Engineer: The target is a plasmid stabilization protein from Novosphingobium: MTFRIERADAARDDLLQIWETIAVEDEATADRQVQRIAEAMTVLADHPRIGPSRDDLRLGLRAFLRTPYLIFYDVDDDSRVVRIVRVIDARRDLEAEFGS

The starting antibody Fv, numbered sequentially along each chain, is: VH: EVQLVESGGGLVKPGGSLRLSCAASGYTFTYYDIHWVRQAPGKGLEWIGYITPYDGNTHYNEKFKTRFTISVDKAKNSAYLQMNSLRAEDTAVYYCTRGIKLSTLIDYWGQGTLVTVSS VL: DIQMTQSPSSLSASVGDRVTITCRASEDVFLNLAWYQQKPGKVPKLLIYDADELETGVPSRFSGTGSGTDYTLTISSLQPEDVATYFCQQYLRVPATFGQGTKLEIK

The predicted pose of the binder on its target:
């Protein structure tokens, strides 16, 4: 059962920032990494609950790793939507990114 | 420059207890998880569990959950493995390892400390 | 728990040979698959993560491929320093689980 993917504005900004950071050294590598993240999002469309729950960060939040990036998302069963909230480097202070 | 240094291994009798220590340096301690993994002599790798130093949350392999406890001291950049009711099959090298946060991917291994359980 | 089964359990090959080691998961791990190298008397070292990404400093003769339940580590031209036991690991689900290892020797 396939869900539709929606991307929040913050997630789109995150992806652009990821691309820009890598592209300083190599645009082909930047394109490849963004494509890897996008492909992981299609996995979430088919398997919305594959990422473990992160209710400790925000109620209803899930995370899926495509190293080193965590794809944070929530699932709306009624509308059958996976909403990509953020895409964040796992090696950063994740709690600061969600406010605590 | 990342370093994970285990200590506290040694010989212990069956039924005994032992506490292993892991001192971490060369990175921001609260940005990664700490895992314990063991390797019996000549055998494969067995995951014990991890702790998230930021909030102290732990996750265990159910096999060890009742006998082993993982803890952390953020002020000392250190993690610990408390092992109770030890048996001969617990004889192994015990590794402190660093994991990617919110995952069980291990990206760095300490040197290991040998625990021998023998009467 | 997700079981990881490696094949073969051991092999011998000559310097320069192409070597392949396989890892099968009991269920789809969605590319959450790592390979580790443990040289004799040494600790494990991460070689490959996310099935096909080389860790920093790993020689380009190492490569990974696979999807679903079936993953492969390849050494394109075996070198003497590649004598080691190789392990796969899934990191999709707790508990983390490892393959039983593949011991690689030089003829």
């Amino acid at each position: 059962m396939t869900f539709r993917i929606e991307r929040a504005d913050a997630a789109r900004d995150d992806l652009l920032q990821i691309w820009e950071t890598i592209a300083v050294e190599d645009e082909a590598t930047a394109d490849r990494q963004v494509q890897r993240i996008a492909e992981a999002m299609t996995v979430l469309a088919d398997h919305p609950r594959i990422g473990p729950s992160r209710d400790d960060l925000r109620l209803g939040l899930r995370a899926f790793l495509r190293t080193p990036y965590l794809i944070f998302y929530d699932v709306d069963d009624d509308s059958r939507v996976v909403r990509i909230v953020r895409v964040i480097d796992a090696r950063r202070d994740l709690e600061a990114e969600f406010g605590s | 420059e990342v370093q994970l240094v285990e200590s506290g291994g040694g010989l212990v009798k069956p039924g005994g207890s032992l506490r292993l220590s892991c001192a971490a340096s060369g990175y921001t301690f609260t940005y990664y998880d700490i895992h314990w993994v063991r390797q019996a002599p000549g055998k494969g790798l067995e995951w014990i569990g991890y702790i998230t130093p930021y909030d102290g949350n732990t996750h265990y392999n159910e096999k060890f959950k009742t006998r082993f406890t993982i803890s952390v001291d953020k002020a000392k950049n250190s993690a610990y493995l408390q092992m109770n009711s030890l048996r001969a099959e617990d004889t192994a090298v015990y590794y402190c390892t660093r994991g990617i946060k919110l995952s069980t991917l291990i990206d760095y291994w300490g040197q290991g400390t040998l625990v021998t359980v023998s009467s | 728990d997700i079981q990881m089964t490696q094949s073969p359990s051991s092999l011998s090959a000559s310097v320069g040979d192409r070597v392949t080691i396989t890892c099968r998961a009991s269920e789809d791990v969605f590319l959450n698959l790592a390979w580790y190298q443990q040289k004799p008397g040494k600790v494990p070292k991460l070689l490959i993560y996310d099935a096909d990404e080389l860790e920093t400093g790993v020689p380009s003769r190492f490569s990974g491929t696979g999807s679903g339940t079936d993953y492969t580590l390849t050494i394109s031209s075996l070198q003497p320093e590649d004598v080691a036991t190789y392990f796969c690991q899934q990191y999709l689900r707790v508990p983390a689980t490892f393959g039983q290892g593949t011991k690689l020797e030089i003829k």

Analyst: All structures and binding changes here are computed, not measured.

Engineer: Is this binder improved by heavy Y31R with heavy T52S?

Analyst: It appears not; predicted binding worsens. Heavy Y31, in CDR-H1, rests against target R92 and D93, while arginine only grazes that loop. Neither residue at heavy 52 keeps a lasting contact. Losing the ring is the likelier cause, though the mutations aren't separated.

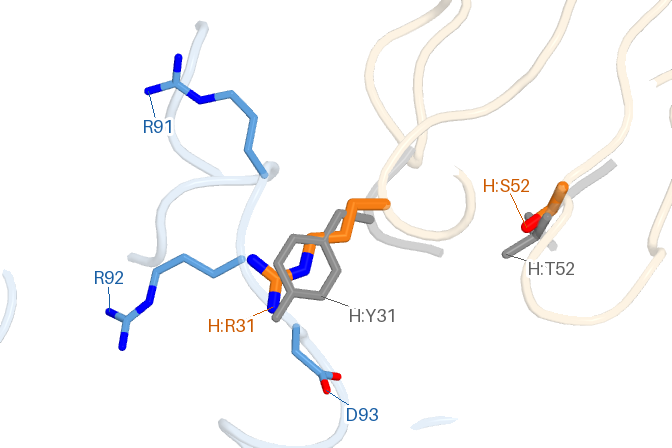
Heavy Y31R and T52S with target R91, R92 and D93, showing old side chains in gray, new ones in orange and target residues in blue. Each close-up shows one of several predicted models, with close polar atoms joined by dashes; the text counts only contacts that most of the models share.

Engineer: Tell me if heavy Y54W with light D50E compromises binding.

Analyst: Yes, predicted binding is badly compromised. Heavy Y54 touches target E95, and light D50, in CDR-L2, forms a salt bridge to target R36 and hydrogen bonds with target T67. A longer acid might not fit that network, but this variant has no reliable modelled structure to check.

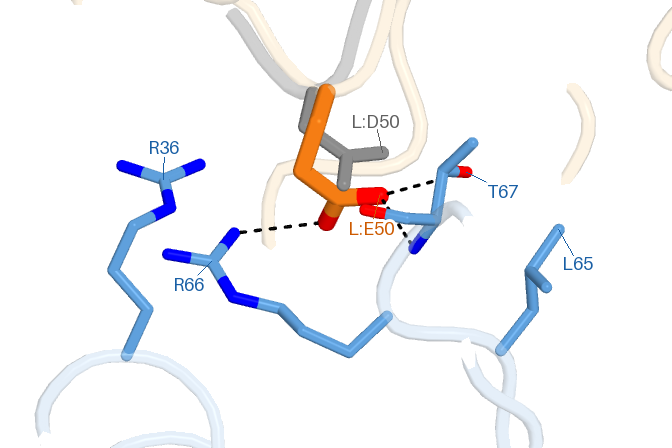
Light D50E with target R36, L65, R66 and T67.

Engineer: I'm thinking about heavy Y32F with heavy Y54W. Worth it?

Analyst: Probably, yes. A gain in binding is predicted, and this variant becomes the current lead. Heavy F32 meets target R91 as the tyrosine does. Heavy W54, in CDR-H2, keeps target E95 and also reaches L57 and L94. Covering those leucines plausibly helps, though Y32F may contribute. The result also casts suspicion on light D50E in the previous variant.

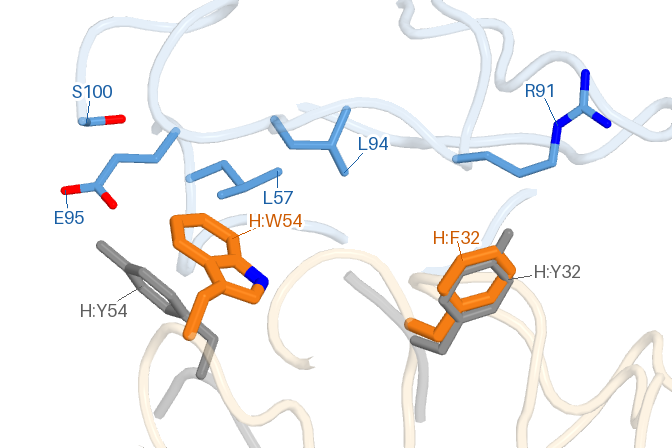
Heavy Y54W and Y32F with target L57, R91, L94 and E95.

Engineer: Is the current lead improved by heavy Y31Q with light D50Q?

Analyst: It appears not; predicted binding worsens sharply. The pair removes the ring lying along target R91 to D93 and the charge that pairs with target R36. Either loss could matter, and the modelled complex is too uncertain to say which.

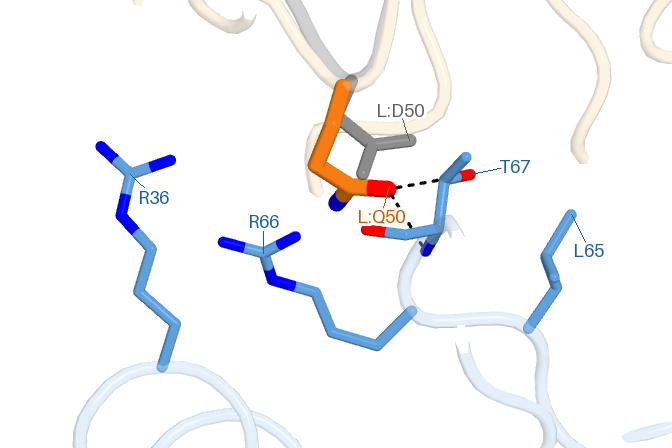
Light D50Q with target R36, L65, R66 and T67.

Engineer: Tell me if heavy Y31F with light R93D compromises binding.

Analyst: Yes, the prediction is weaker binding. Heavy F31 keeps target R92 and D93 but loses R91. Light R93, in CDR-L3, touches target I50 and hydrogen bonds to its backbone, whereas the short aspartate does neither. Light L92 picks up I50, apparently without making up for the losses.

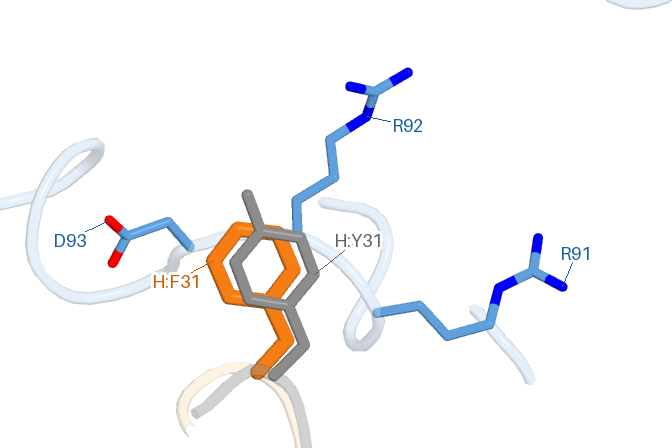
Heavy Y31F with target R91, R92 and D93.

Engineer: What about heavy L102R? Worth it?

Analyst: Probably not; binding is predicted to fall steeply. Heavy L102, in CDR-H3, nestles among target R54, L70, F72 and L94. Arginine gains salt bridges to target D56 and E95, but abandons the hydrophobic residues and brings its charge near R54. Heavy I100 also loses target L65. The salt bridges seem a poor trade for filling that nonpolar patch.

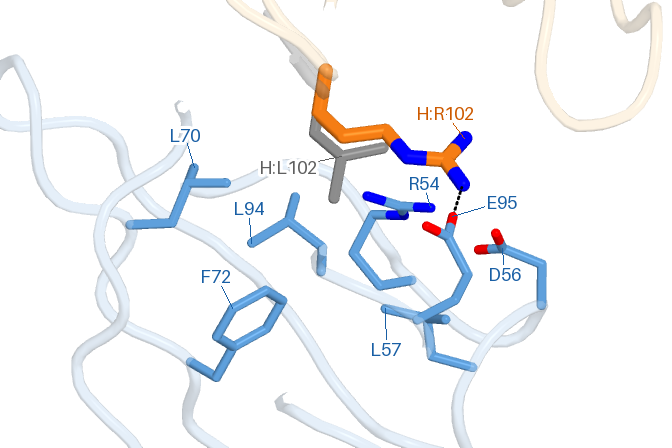
Heavy L102R with target R54, D56, L70, F72, L94 and E95.

Engineer: Is the current lead improved by heavy Y31H alone?

Analyst: It appears not; predicted binding is about the same, so the lead keeps tyrosine. Histidine preserves the contacts with target R91, R92 and D93 and adds a hydrogen bond to the R91 backbone. A smaller polar ring seems an adequate substitute, although the new bond brings no clear gain.

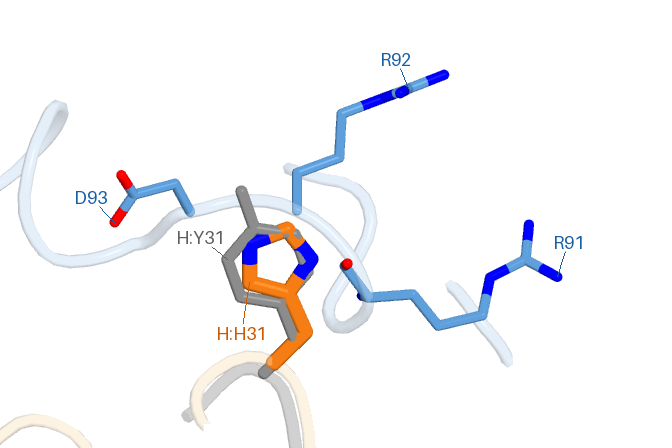
Heavy Y31H with target R91, R92 and D93.

Engineer: Tell me if heavy K101W with light F30H compromises binding.

Analyst: Yes, a large loss is predicted. Heavy K101 touches target L94, and tryptophan extends that to L57, L70, F72 and F98. However, heavy L102 loses target L94, heavy Y31 loses target R91, and light R93 loses its hydrogen bond to target I50. Light H30, in CDR-L1, keeps the phenylalanine's contacts with target V43, H47 and I50 and adds a backbone bond to R66. Crowding by tryptophan or the more polar ring at light 30 could be responsible.

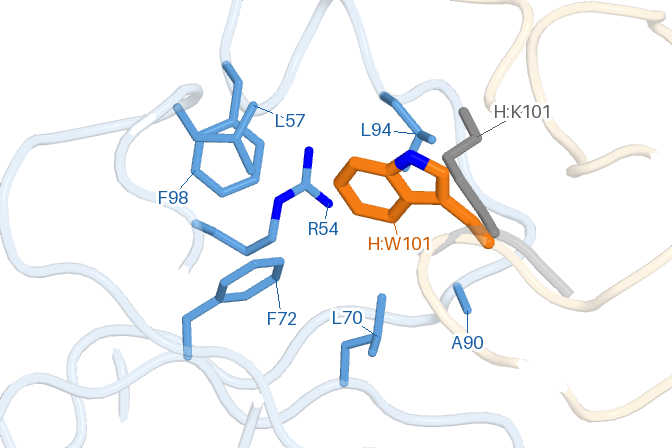
Heavy K101W with target L57, L70, F72, L94 and F98.

Engineer: I'm considering heavy Y31R with light L92F. Worth it?

Analyst: Probably not; binding is predicted to drop heavily. Light L92 only skims target I50, P52 and F64, and no trustworthy structure emerges to show whether phenylalanine fits there. Arginine at heavy 31 would sit beside target R91 and R92, so repulsion is possible, but its share of the loss is unknown.

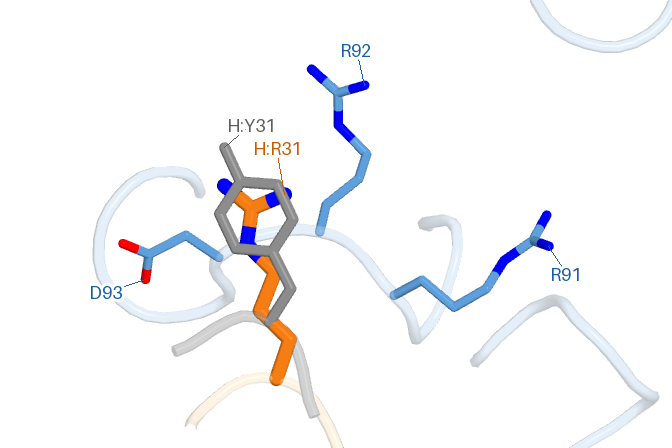
Heavy Y31R with target R91, R92 and D93.

Engineer: Is the current lead improved by light L31Q with light D50E?

Analyst: It appears not; predicted binding is much worse. Light L31 lies against target R66, and glutamine gives that up. Light E50 keeps a hydrogen bond to target T67 but loses the one to its backbone, and its salt bridge shifts from target R36 to R66. Light D52 takes up R36, and light E53 gains R66. Charges still find partners, so the aspartate's precise geometry or the leucine's contact may be what counts.

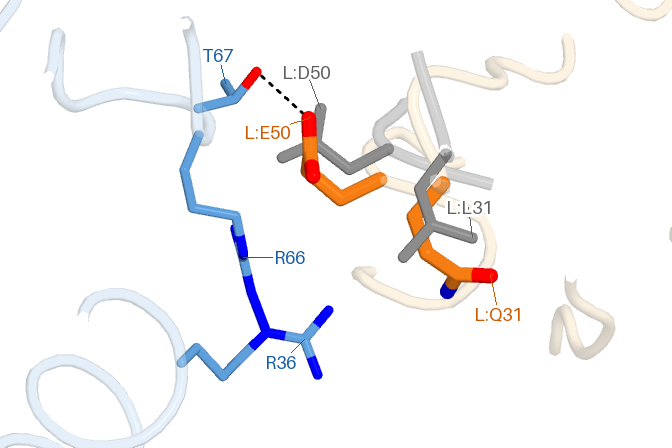
Light D50E and L31Q with target R36, R66 and T67.

Engineer: Tell me if light L92I compromises binding.

Analyst: Yes, binding is expected to weaken. Isoleucine actually makes firmer contact with target I50 and F64 than leucine does, so the contacts don't explain the result. Its branching near the backbone might suit CDR-L3 less well.

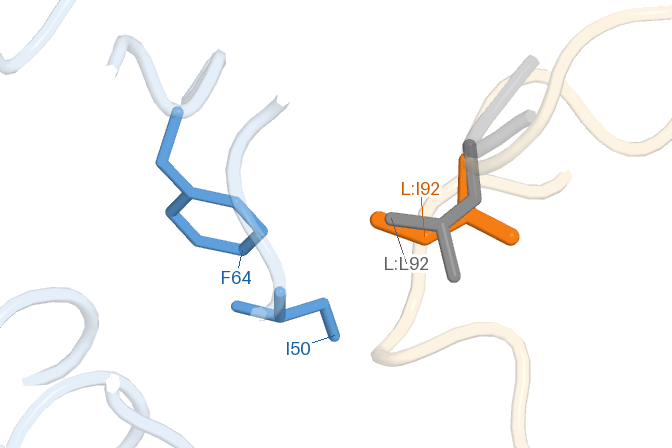
Light L92I with target I50 and F64.

Engineer: How about light F30L? Worth it?

Analyst: Probably not; a large fall in binding is predicted. Leucine retains target V43 and I50 but loses H47, and light R93 loses its hydrogen bond to the target I50 backbone. With this mutation isolated, the inference is that being hydrophobic isn't enough: the site seems to favor phenylalanine's broad, flat ring.

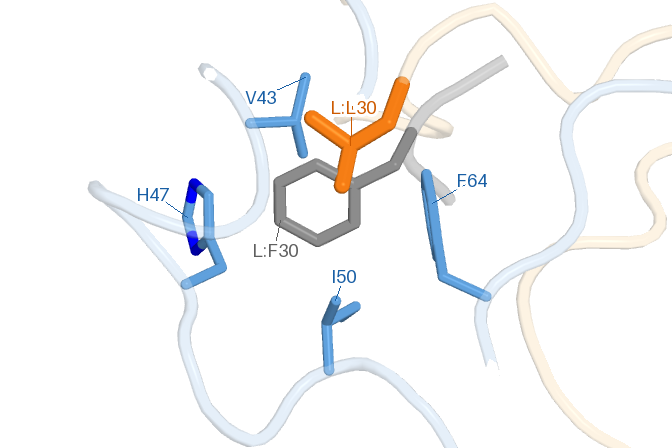
Light F30L with target V43, H47, I50 and F64.

Engineer: Is the current lead improved by heavy F32N with light Y49F?

Analyst: It appears not; predicted binding worsens greatly. Heavy N32 gives up the ring's contact with target R91, and neighboring heavy Y31 loses target R92. At light 49, a framework position, phenylalanine still touches target T67. That points toward the missing ring at heavy 32, without clearing the loss of the light chain's hydroxyl.

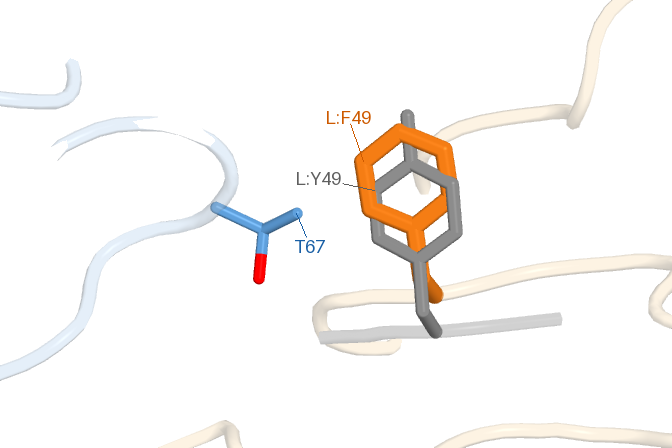
Light Y49F with target T67.

Engineer: Tell me if light N32V with light Y91V compromises binding.

Analyst: Yes, severely, according to the prediction. Light Y91 leans on target L65, while light N32 just brushes target F64 and L65. Valines could leave that strand poorly covered or disturb the antibody's loops, but the variant's placement is too uncertain to tell.

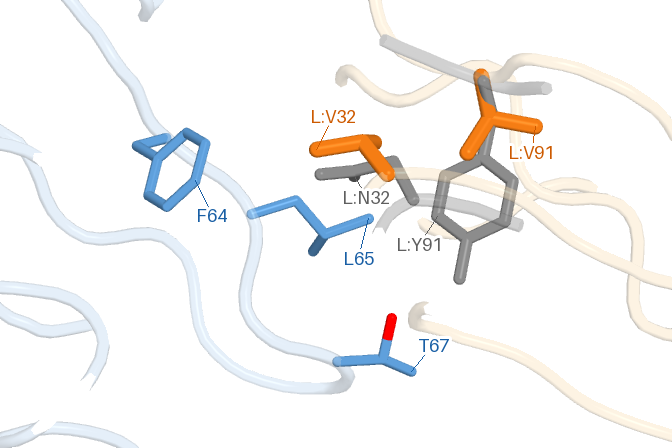
Light N32V and Y91V with target F64, L65 and T67.

Engineer: I'm thinking about heavy Y31K with heavy L105H. Worth it?

Analyst: Probably not; binding is predicted to fall a long way. Lysine replaces the ring beside target R91 and R92 with a like charge, and histidine replaces the CDR-H3 leucine touching target T67. Either might be unfavorable, and there is no dependable structure to distinguish them.

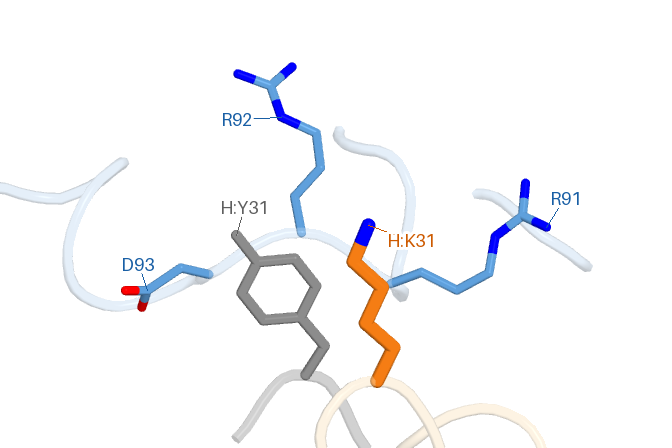
Heavy Y31K with target R91, R92 and D93.

Engineer: Is the current lead improved by heavy Y31H with heavy D55N?

Analyst: It appears so; predicted binding strengthens, and both mutations enter the current lead. Heavy H31 again hydrogen bonds to the target R91 backbone. Heavy D55 sits close to target D56, acid against acid, whereas neutral asparagine lightly touches target D56 and L57. New hydrogen bonds link heavy N57 to target D56, heavy K101 to the target A90 backbone, and the heavy L102 backbone to target R54. Since Y31H alone changes little, D55N probably makes the difference, at least alongside histidine, by relieving repulsion.

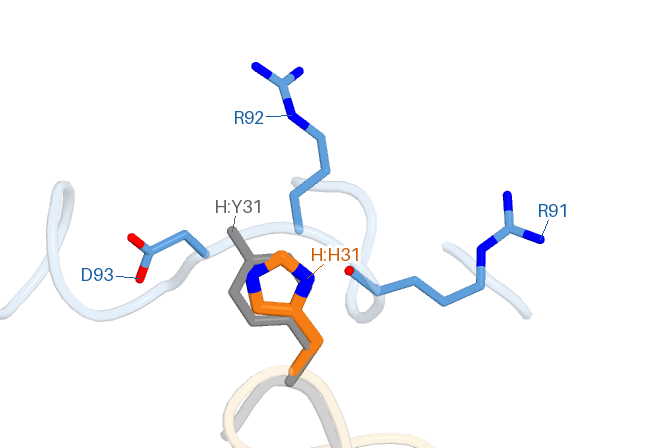
Heavy Y31H with target R91, R92 and D93.

Engineer: Tell me if heavy K101Q compromises binding.

Analyst: It doesn't; it is predicted to strengthen it, and the variant becomes the current lead. Glutamine keeps lysine's hydrogen bonds to the backbone of target A90 and R92, and its contact with L94. Side-chain contact with target A90 fades, as does that of heavy H31 with target R91, so the contacts don't explain the gain. Keeping the bonds without a positive charge near the target's arginines may be the benefit.

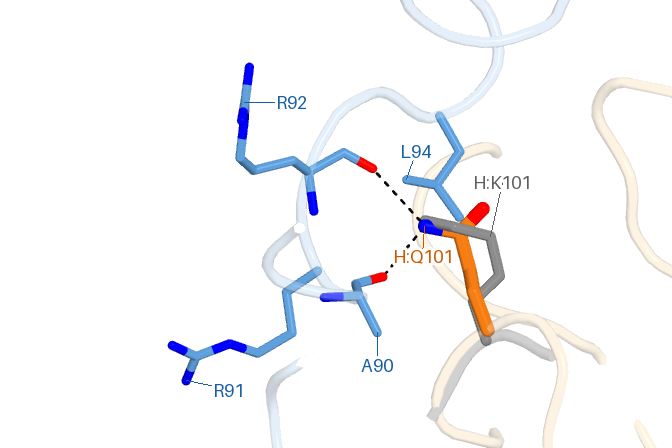
Heavy K101Q with target A90, R91, R92 and L94.

Engineer: Which design comes out best overall?

Analyst: That lead, with heavy Y31H, Y32F, Y54W, D55N and K101Q and an unchanged light chain. It is predicted to bind far better than the start, and its interface is modelled with confidence. Its sequence is: VH: EVQLVESGGGLVKPGGSLRLSCAASGYTFTHFDIHWVRQAPGKGLEWIGYITPWNGNTHYNEKFKTRFTISVDKAKNSAYLQMNSLRAEDTAVYYCTRGIQLSTLIDYWGQGTLVTVSS VL: DIQMTQSPSSLSASVGDRVTITCRASEDVFLNLAWYQQKPGKVPKLLIYDADELETGVPSRFSGTGSGTDYTLTISSLQPEDVATYFCQQYLRVPATFGQGTKLEIK

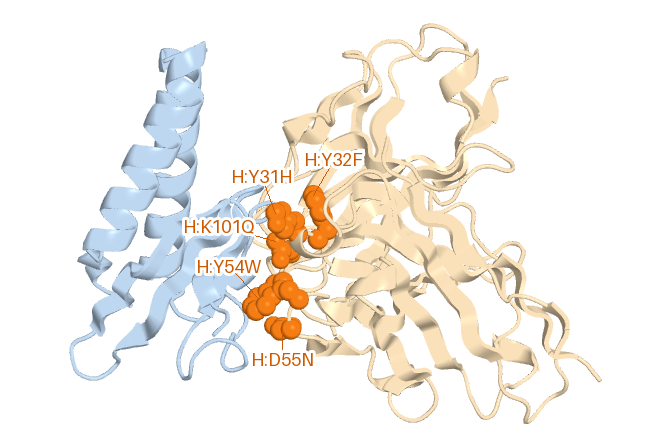
The whole final complex, with the target pale blue, the binder pale orange and side chains that differ from the start as orange spheres.

Engineer: So what does this target want from a binder?

Analyst: The predictions favor hydrophobic and aromatic contacts with neutral polar groups around them. Heavy L102 covers target L70, F72 and L94, and heavy W54 covers target L57, L94, E95 and F98. The target's A90 to D93 loop suits histidine or tyrosine at heavy 31, a ring at heavy 32, and glutamine at heavy 101 to bond with its backbone. Beside target D56, heavy 55 does better as a neutral amide.

On the light chain, they favor phenylalanine at 30 against target V43, H47 and I50, and leucine over isoleucine at 92. Light D50 looks worth keeping for target R36 and T67, as do light Y91 for target L65 and light R93 for target I50, though these change only in paired mutations.

The predictions argue against arginine at heavy 102, leucine at light 30 and, less directly, positive charges at heavy 31 or a longer or neutral residue at light 50. Extra contacts alone are no assurance of better predicted binding, especially when they displace existing ones.